Editing a minibinder against a PD(D/E)XK domain protein

The target was a PD(D/E)XK endonuclease domain-containing protein from Bacillota. Its binding site was a largely helical surface of hydrophobic side chains, bordered by charged residues and nearby loops.

Target sequence: MEDQYEKDRLPQRMQDVLKIIGENAVLFRLYVMLTEFPEWSVYQNLEDKGCDIVLINSHKNPPHNKIRIEVKTRQRLHSTAKNAKSNPHFTLSEHENECDFLIAYWFDKNQYYIVPTEVLKPTKNKRKNLYKFIPTVESTKLYLNKWELIKELISEFQ

The starting minibinder was 64 residues long and met this surface with two helices.

Starting sequence: VELLQMFLAADEDDYDAANEALRRRFIEFFDSGEGKLEDIDDLARLSRALFRYYLRRVRRRRRR

A model of the two together, with the target as the first chain:
């Protein structure tokens, strides 16, 4: 089992920074959204477990008091510089798929996909407990910039 | 300098414009293949500063 990640050290450091930039952009948009819903607050999870962002209504009881959001920010999943037109793949672990939404931020296109995790399908074969979202197929375009899906759930929980 | 000028933007809608410039700078580092690691860390610090700056402006306007 050879170490395959040494050649990708610089891209990995950039991926870490990309994650920070993407989460901040998503967090800001959610904060502005919640000005319309004063009983709801947005919190960033700094732990290694759980979802990245949680919207909480302190005036409601479980399960209608929380909306859990995982953020994935990708520039190119399969690309090298020579293959820059490759589409990003956003992958969730089984634990990450337990969140209510994936916000898939395609960084190169500045596009946000708001995806209920229940619509994601597990991958086959090697990692049966992984879930994948690919933003450029016709069926996934309906999630592009669909921030309304989060607002609808907030309204349903009121 | 350019990043500093983005930081001085006055409106919550300007967060998206400032973040766009940050996004473009990151992509330039990625495409060039020659970015220094400390330059990339500076982008992360700037992203946090932009977020906090514009968040405070939104909060002040909301209280009014």
């Amino acid at each position: 089992m050879e170490d395959q990640y040494e050649k990708d050290r610089l891209p990995q450091r950039m991926q870490d920074v990309l994650k920070i930039i993407g989460e901040n952009a998503v967090l800001f948009r959610l904060y502005v959204m919640l000005t319309e819903f004063p009983e709801w607050s947005v919190y960033q999870n700094l732990e290694d477990k759980g979802c990245d962002i949680v919207l909480i209504n302190s005036h409601k009881n479980p399960p209608h008091n929380k909306i859990r959001i995982e953020v994935k920010t990708r520039q190119r999943l399969h690309s090298t510089a020579k293959n820059a037109k490759s589409n990003p793949h956003f992958t969730l672990s089984e634990h990450e798929n337990e969140c209510d939404f994936l916000i898939a931020y395609w960084f190169d296109k500045n596009q946000y996909y708001i995806v209920p995790t229940e619509v994601l399908k597990p991958t086959k074969n090697k990692r049966k407990n992984l879930y994948k979202f690919i933003p450029t197929v016709e069926s996934t375009k309906l999630y592009l910039n669909k921030w309304e899906l989060i607002k609808e759930l907030i309204s349903e929980f009121q | 300098v350019e990043l500093l000028q983005m930081f001085l933007a006055a409106d919550e809608d300007d967060y998206d414009a400032a973040n766009e410039a940050l996004r473009r700078r990151f992509i330039e580092f990625f495409d060039s293949g020659e970015g220094k690691l400390e330059d990339i860390d500076d982008l992360a610090r700037l992203s946090r500063a932009l977020f906090r700056y514009y968040l405070r402006r939104v909060r002040r306007r909301r209280r009014r």

All structures and outcomes here were computed, and none was checked by experiment. Each round edited the parent sequence, meaning the best binder so far, and was judged against it.

Round 1. R23Y was predicted to bind worse. Arg23, on the binder's first helix, had hydrogen bonded to the backbone of the target's Phe107 and Asp108 while resting against Phe107 and Asn110. The variant could not be placed with confidence. Tyrosine probably could not reproduce the reach and multiple hydrogen bond donors of arginine.

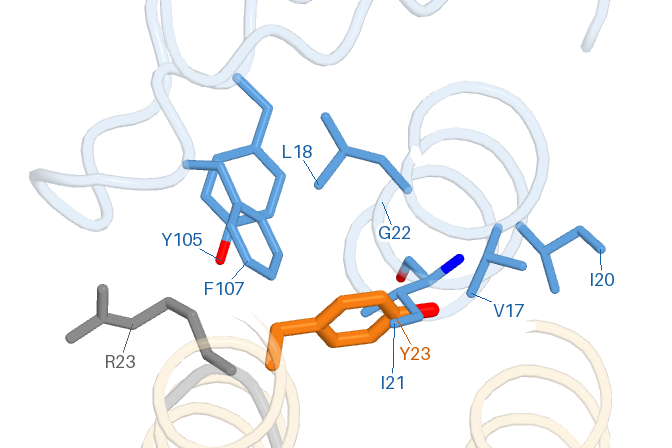
R23Y laid onto the parent's pose near target Ile21, Tyr105 and Phe107, with the old side chain gray, the new one orange and target residues blue. These views use one predicted model apiece and draw its polar contacts as dashes; the text counts only contacts that most of the models share.

Round 2. F26D scored below the parent sequence. On the first helix, Phe26 had nestled among the target's Met14, Val17, Leu18, Gln75 and Phe107. No reliable binding arrangement emerged with aspartate, which would likely leave this greasy pocket underfilled and bury a charge in it.

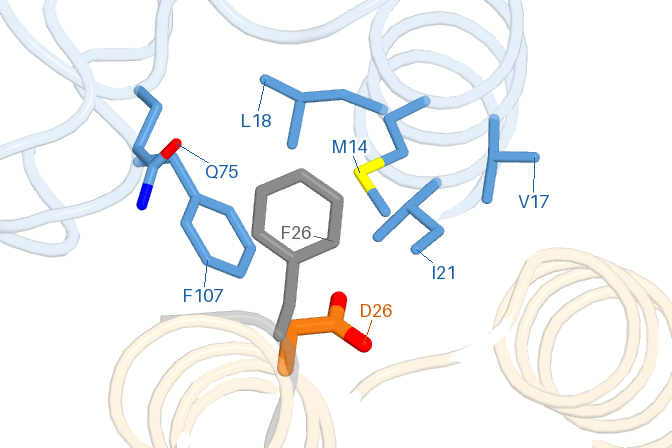
F26D with target Met14, Val17, Leu18 and Phe107.

Round 3. L22G was expected to hurt binding. Leu22 had leaned on the target's Ile21, and the glycine variant's position on the target was uncertain. Glycine removes the side chain and also tends to loosen a helix, so either effect could have been responsible.

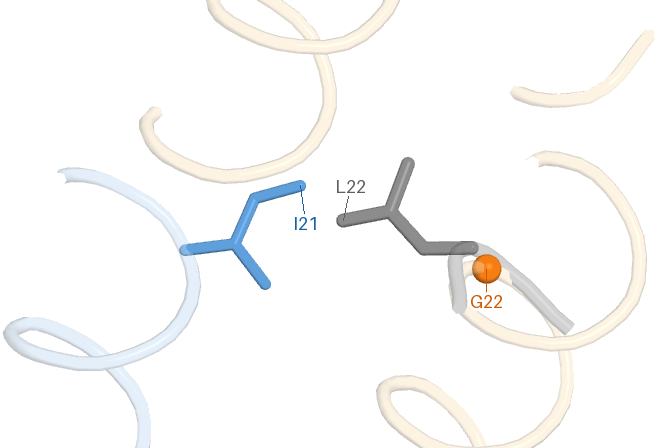
L22G beside target Ile21.

Round 4. Y15Q lowered predicted binding. Tyr15, earlier in the first helix, had covered the target's Ala25 and Phe28. The glutamine version gave no dependable model of the complex, suggesting that this hydrophobic patch needed the broad face of a ring.

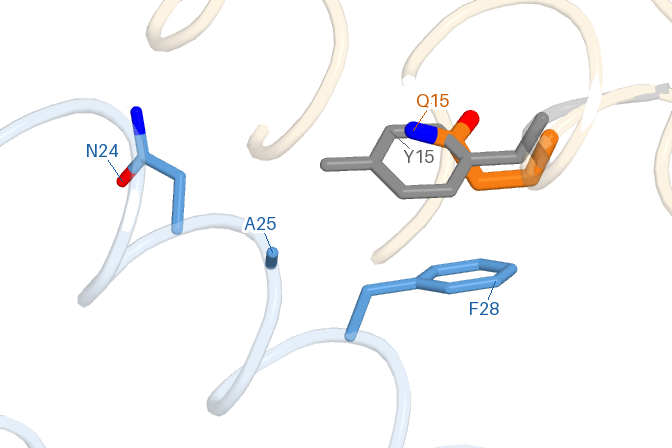
Y15Q with target Asn24, Ala25 and Phe28.

Round 5. R23F + F26R scored below the parent sequence. The pair gave up both Arg23's hydrogen bonds to the target backbone and Phe26's fit in the pocket around target Met14, and left no trustworthy pose. Phenylalanine's side chain cannot donate those bonds, and arginine is costly to bury, but their separate effects were unknown.

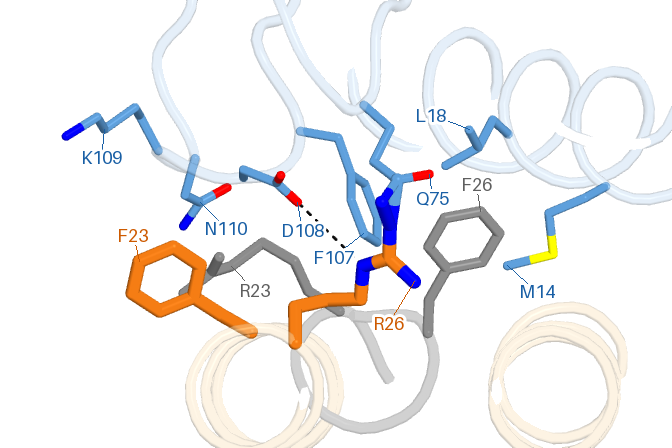
R23F + F26R near target Met14, Leu18, Phe107 and Asp108.

Round 6. With S47P, the design was predicted to bind worse. Ser47, on the second helix, had touched the target's Ile21 and hydrogen bonded to its Asn24. The variant's placement was unresolved. Proline lacks the hydroxyl and can kink a helix, so the damage may have spread beyond this position.

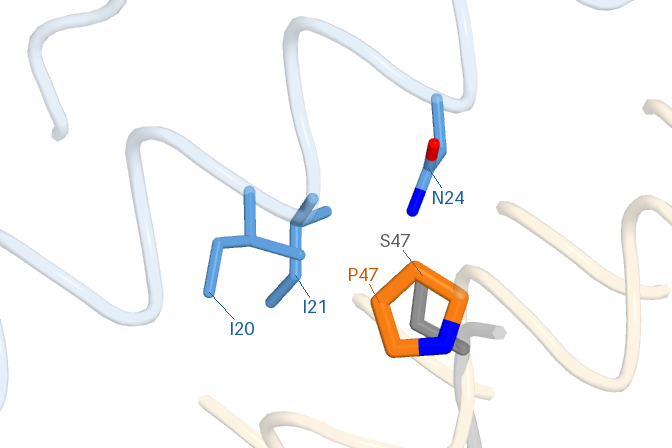
S47P with target Ile20, Ile21 and Asn24.

Round 7. Y54Q made little difference to predicted binding. Glutamine at this second-helix position lay against the target's Phe28 as tyrosine had, and binder Tyr15 picked up a hydrogen bond to the backbone of target Asn24. A ring seemed dispensable here, but the edit was not kept.

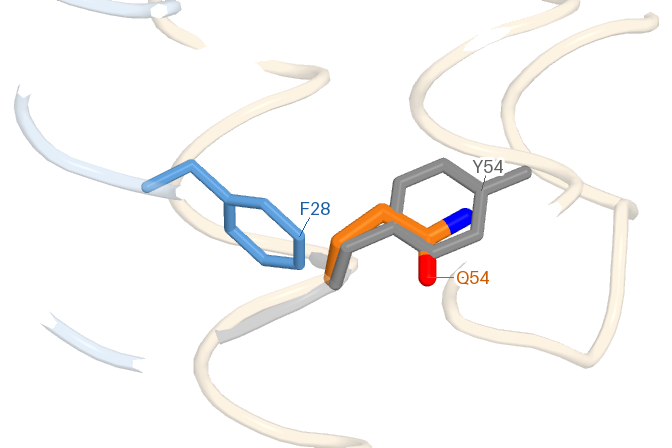
Y54Q beside target Phe28.

Round 8. R23A + R62Q was expected to hurt binding. Alanine could not make Arg23's bonds to the backbone of target Phe107 and Asp108, while Arg62, late in the second helix, had rested on target Thr35. No confident arrangement was found. Round 1 made position 23 a plausible cause, although R62Q may have contributed.

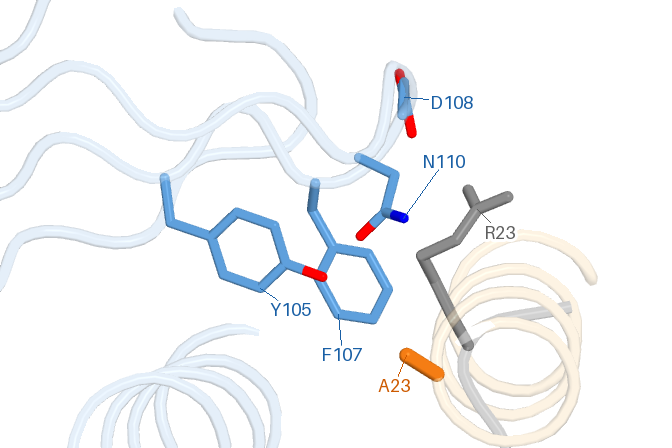
R23A laid onto the parent's pose near target Phe107, Asp108 and Asn110.

Round 9. D31Q scored below the parent sequence. Asp31, near the end of the first helix, had formed a salt bridge with the target's Arg76. The glutamine variant's contacts could not be read reliably, but a neutral amide would presumably be a poorer partner for that positive charge.

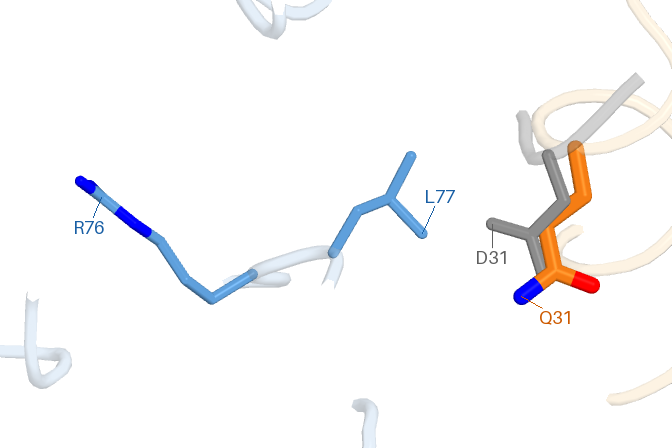
D31Q with target Arg76 and Leu77.

Round 10. I27V came out roughly level with the parent sequence. Ile27, on the first helix, had touched the target's Phe107, and valine offered similar chemistry with one carbon fewer. Its pose was uncertain, however, so this was weak evidence that the contact survived. Isoleucine stayed.

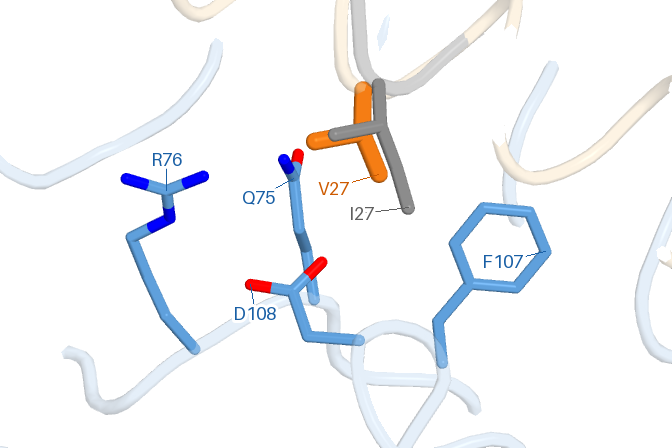
I27V near target Arg76, Phe107 and Asp108.

Round 11. For A44V, the prediction was worse binding. Ala44, on the second helix, had sat against the target's Val17 and Ile20, and the valine variant did not settle into a credible pose. A branched side chain may have crowded this close approach, and valine is also less comfortable in a helix.

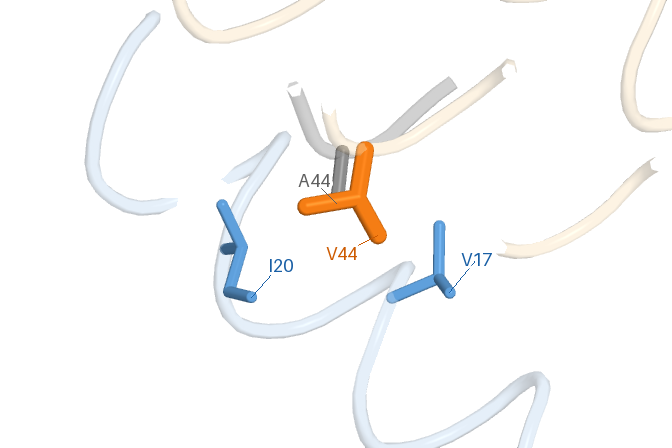
A44V with target Val17 and Ile20.

Round 12. F30R was predicted to bind better. On the first helix, Phe30 had lain against the target's Met14, Gln75 and Arg76. Arginine kept Met14, reached Leu10, hydrogen bonded to Gln75 and formed a salt bridge with Asp108. Binder Phe26 also met target Leu10, while binder Ala44 lost touch with target Ile20. The new polar bonds apparently outweighed the nearby positive charge of target Arg76. This became the parent sequence.

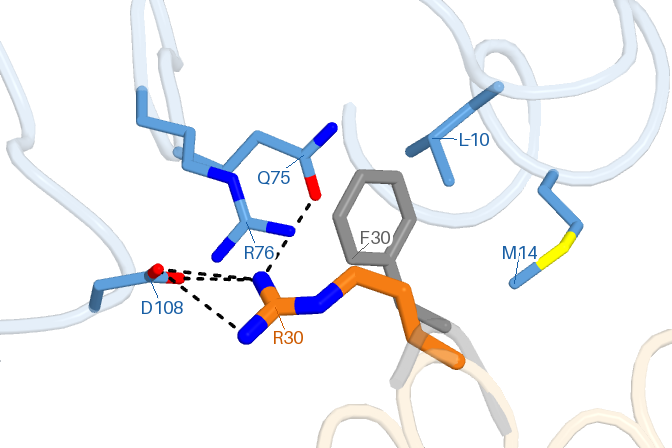
F30R among target Leu10, Met14, Gln75, Arg76 and Asp108.

Round 13. N19H scored far above the parent sequence. Asn19, midway along the first helix, had only grazed the target's Ile21 and Ala25. Histidine settled against Ala25 and hydrogen bonded to Tyr105 on a target strand, and binder Ala44 regained target Ile20. A ring with polar nitrogens seemed to fill an underused space while supplying a partner for the tyrosine. The edit was carried forward.

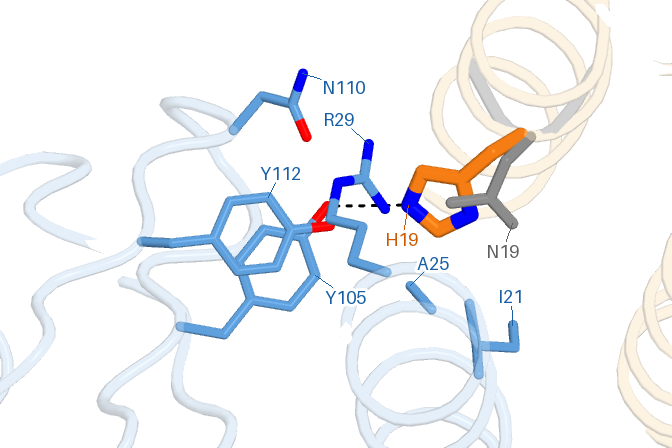
N19H with target Ile21, Ala25 and Tyr105.

Round 14. E12Q + L55V was expected to help binding. Glu12, on the first helix, had made no lasting contact, whereas Gln12 lay against the target's Phe28 and Arg29. On the second helix, Val55 kept leucine's contact with target Tyr31 and added Phe28. Elsewhere, binder Leu8 reached target Thr35, and binder Tyr15 bonded to the backbone of target Asn24. Target Ile21 traded binder Leu22 and Phe26 for His19, and binder Arg59 stopped packing against target Tyr31. Closer packing around Phe28 may explain the gain, though neither edit was tested alone. Both joined the parent sequence.

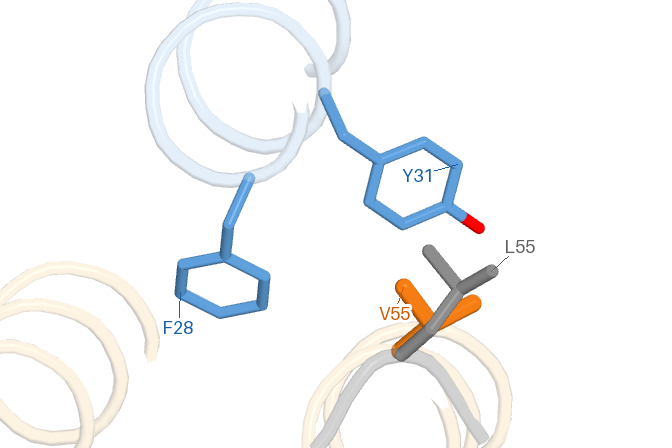
L55V with target Phe28 and Tyr31.

Round 15. I40V was predicted to bind worse. On the second helix, valine touched the same target residues as isoleucine: Arg13, Met14 and Val17. Binder Leu22 and Phe26 returned to target Ile21, but binder Leu8 lost target Thr35, and Gln12 left the target's Phe28 and Arg29. The shorter side chain may have shifted the binder, though the local contacts did not explain the drop.

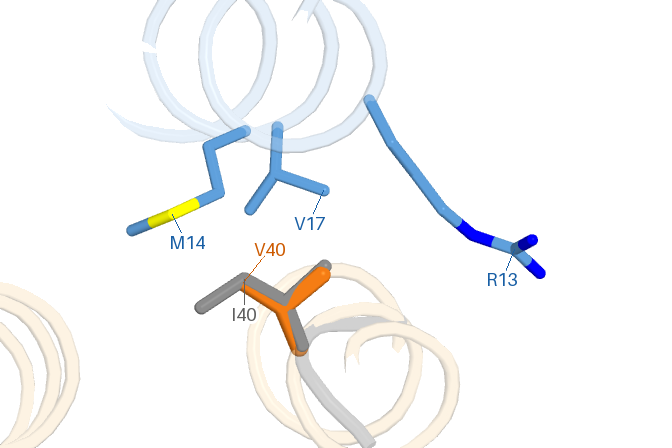
I40V with target Arg13, Met14 and Val17.

Round 16. R30K + R62D scored below the parent sequence. Lys30 touched the target's Met14 and Gln75 but lacked arginine's hydrogen bond to Gln75, salt bridge with Asp108 and contact with Leu10. Asp62 only brushed target Thr35, where Arg62 had rested, and binder Leu8 and Gln12 lost their contacts. Positive charge alone seemed unable to preserve the bonds at position 30, but either edit could have caused the decline.

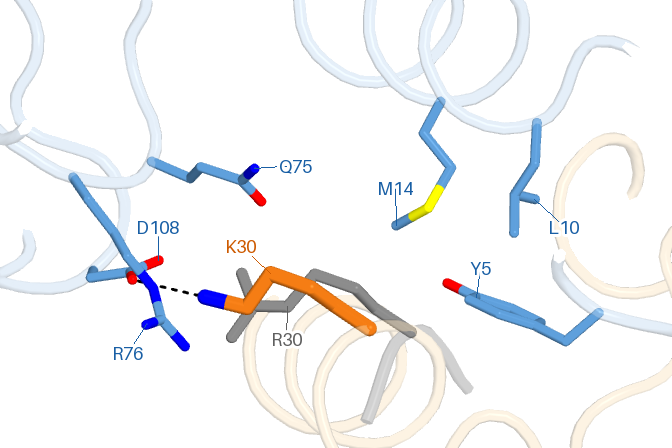
R30K among target Leu10, Met14, Gln75 and Asp108.

Round 17. H19T was expected to hurt binding. His19 had packed against the target's Ile21, Ala25 and Tyr105 and hydrogen bonded to the tyrosine, while threonine held no steady contact. The salt bridge from binder Asp16 to target Arg29 also vanished, as did binder Ile27's contact with target Asp108 and binder Arg30's with target Arg76. Like the original asparagine, threonine was probably too small to span the gap.

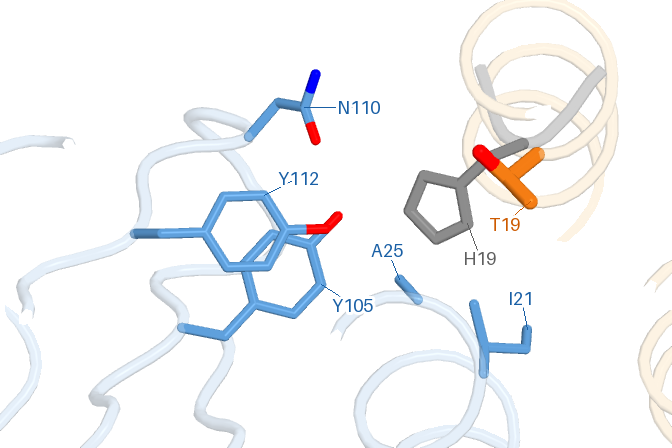
H19T with target Ile21, Ala25 and Tyr105.

Round 18. L8Q left predicted binding about where it was. Early in the first helix, glutamine kept leucine's contact with the target's Thr35 and added a hydrogen bond to it, while binder Leu22 replaced His19 against target Ile21. The bond may only have repaid the cost of taking polar groups out of water. Leucine was retained.

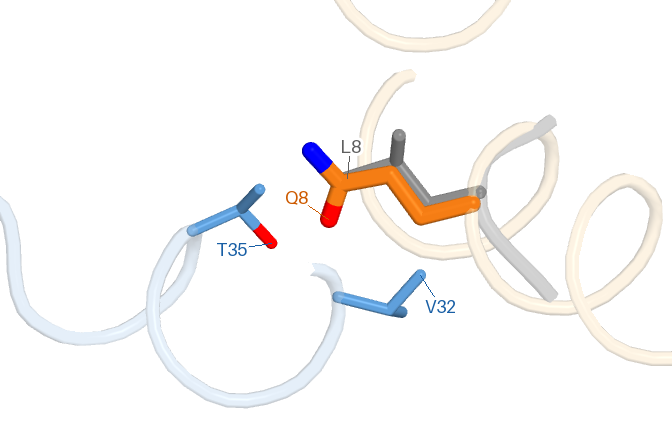
L8Q with target Val32 and Thr35.

Round 19. I27F scored below the parent sequence. Phenylalanine touched the target's Phe107 and Asp108 just as isoleucine had. Binder Leu22 regained target Ile21, but Leu8 and Gln12 lost their hold on the target. Since the smaller valine had scored about level in an earlier parent, added bulk may have nudged the helix out of place.

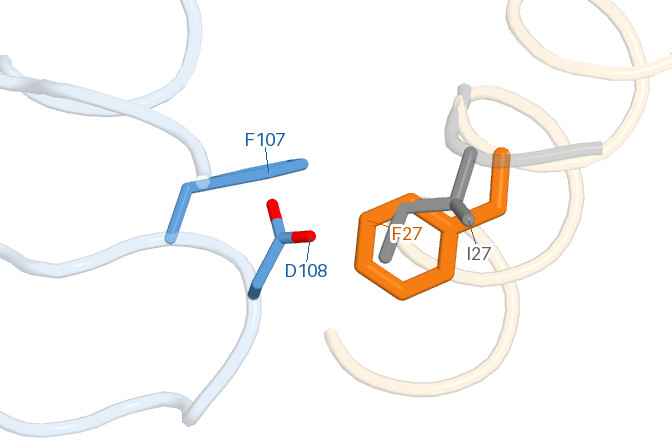
I27F with target Phe107 and Asp108.

The best design was the one from round 14, carrying E12Q + N19H + F30R + L55V. It was predicted to bind far better than the starting sequence, with a confidently modelled interface.

Final sequence: VELLQMFLAADQDDYDAAHEALRRRFIEFRDSGEGKLEDIDDLARLSRALFRYYVRRVRRRRRR

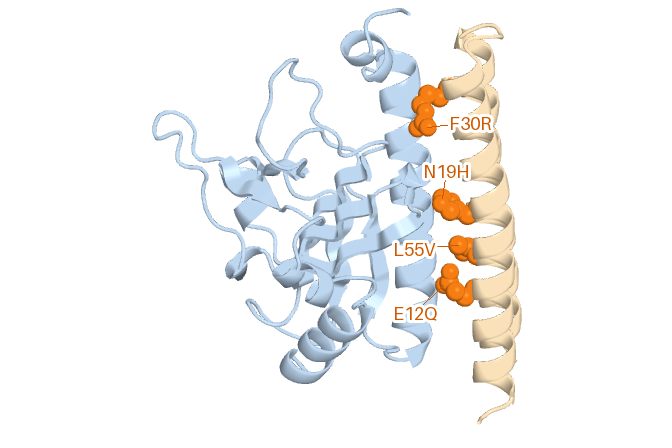
The final complex, with the target pale blue, the binder pale orange and side chains that differ from the start as orange spheres.

For this target, the predictions favored a hydrophobic center with well-placed polar bonds around it. The center used binder Phe26 in the pocket of target Met14, Val17, Leu18 and Phe107, binder Tyr15 over target Ala25 and Phe28, and binder Ile40 against target Met14 and Val17. On the second helix, a small alanine suited position 44, and Ser47 supplied a hydroxyl for target Asn24.

Around that center, the models preferred histidine at 19 to reach target Tyr105, arginine at 23 for the backbone of target Phe107 and Asp108, arginine at 30 for target Gln75 and Asp108, and aspartate at 31 for target Arg76. Gln12 and Val55 were favored as a pair beside target Phe28, while positions 8 and 54 tolerated glutamine.

The predictions argued against charge in the pocket at 26, glycine at 22, proline at 47, extra bulk at 27 or 44, and smaller side chains at 15, 19 or 40.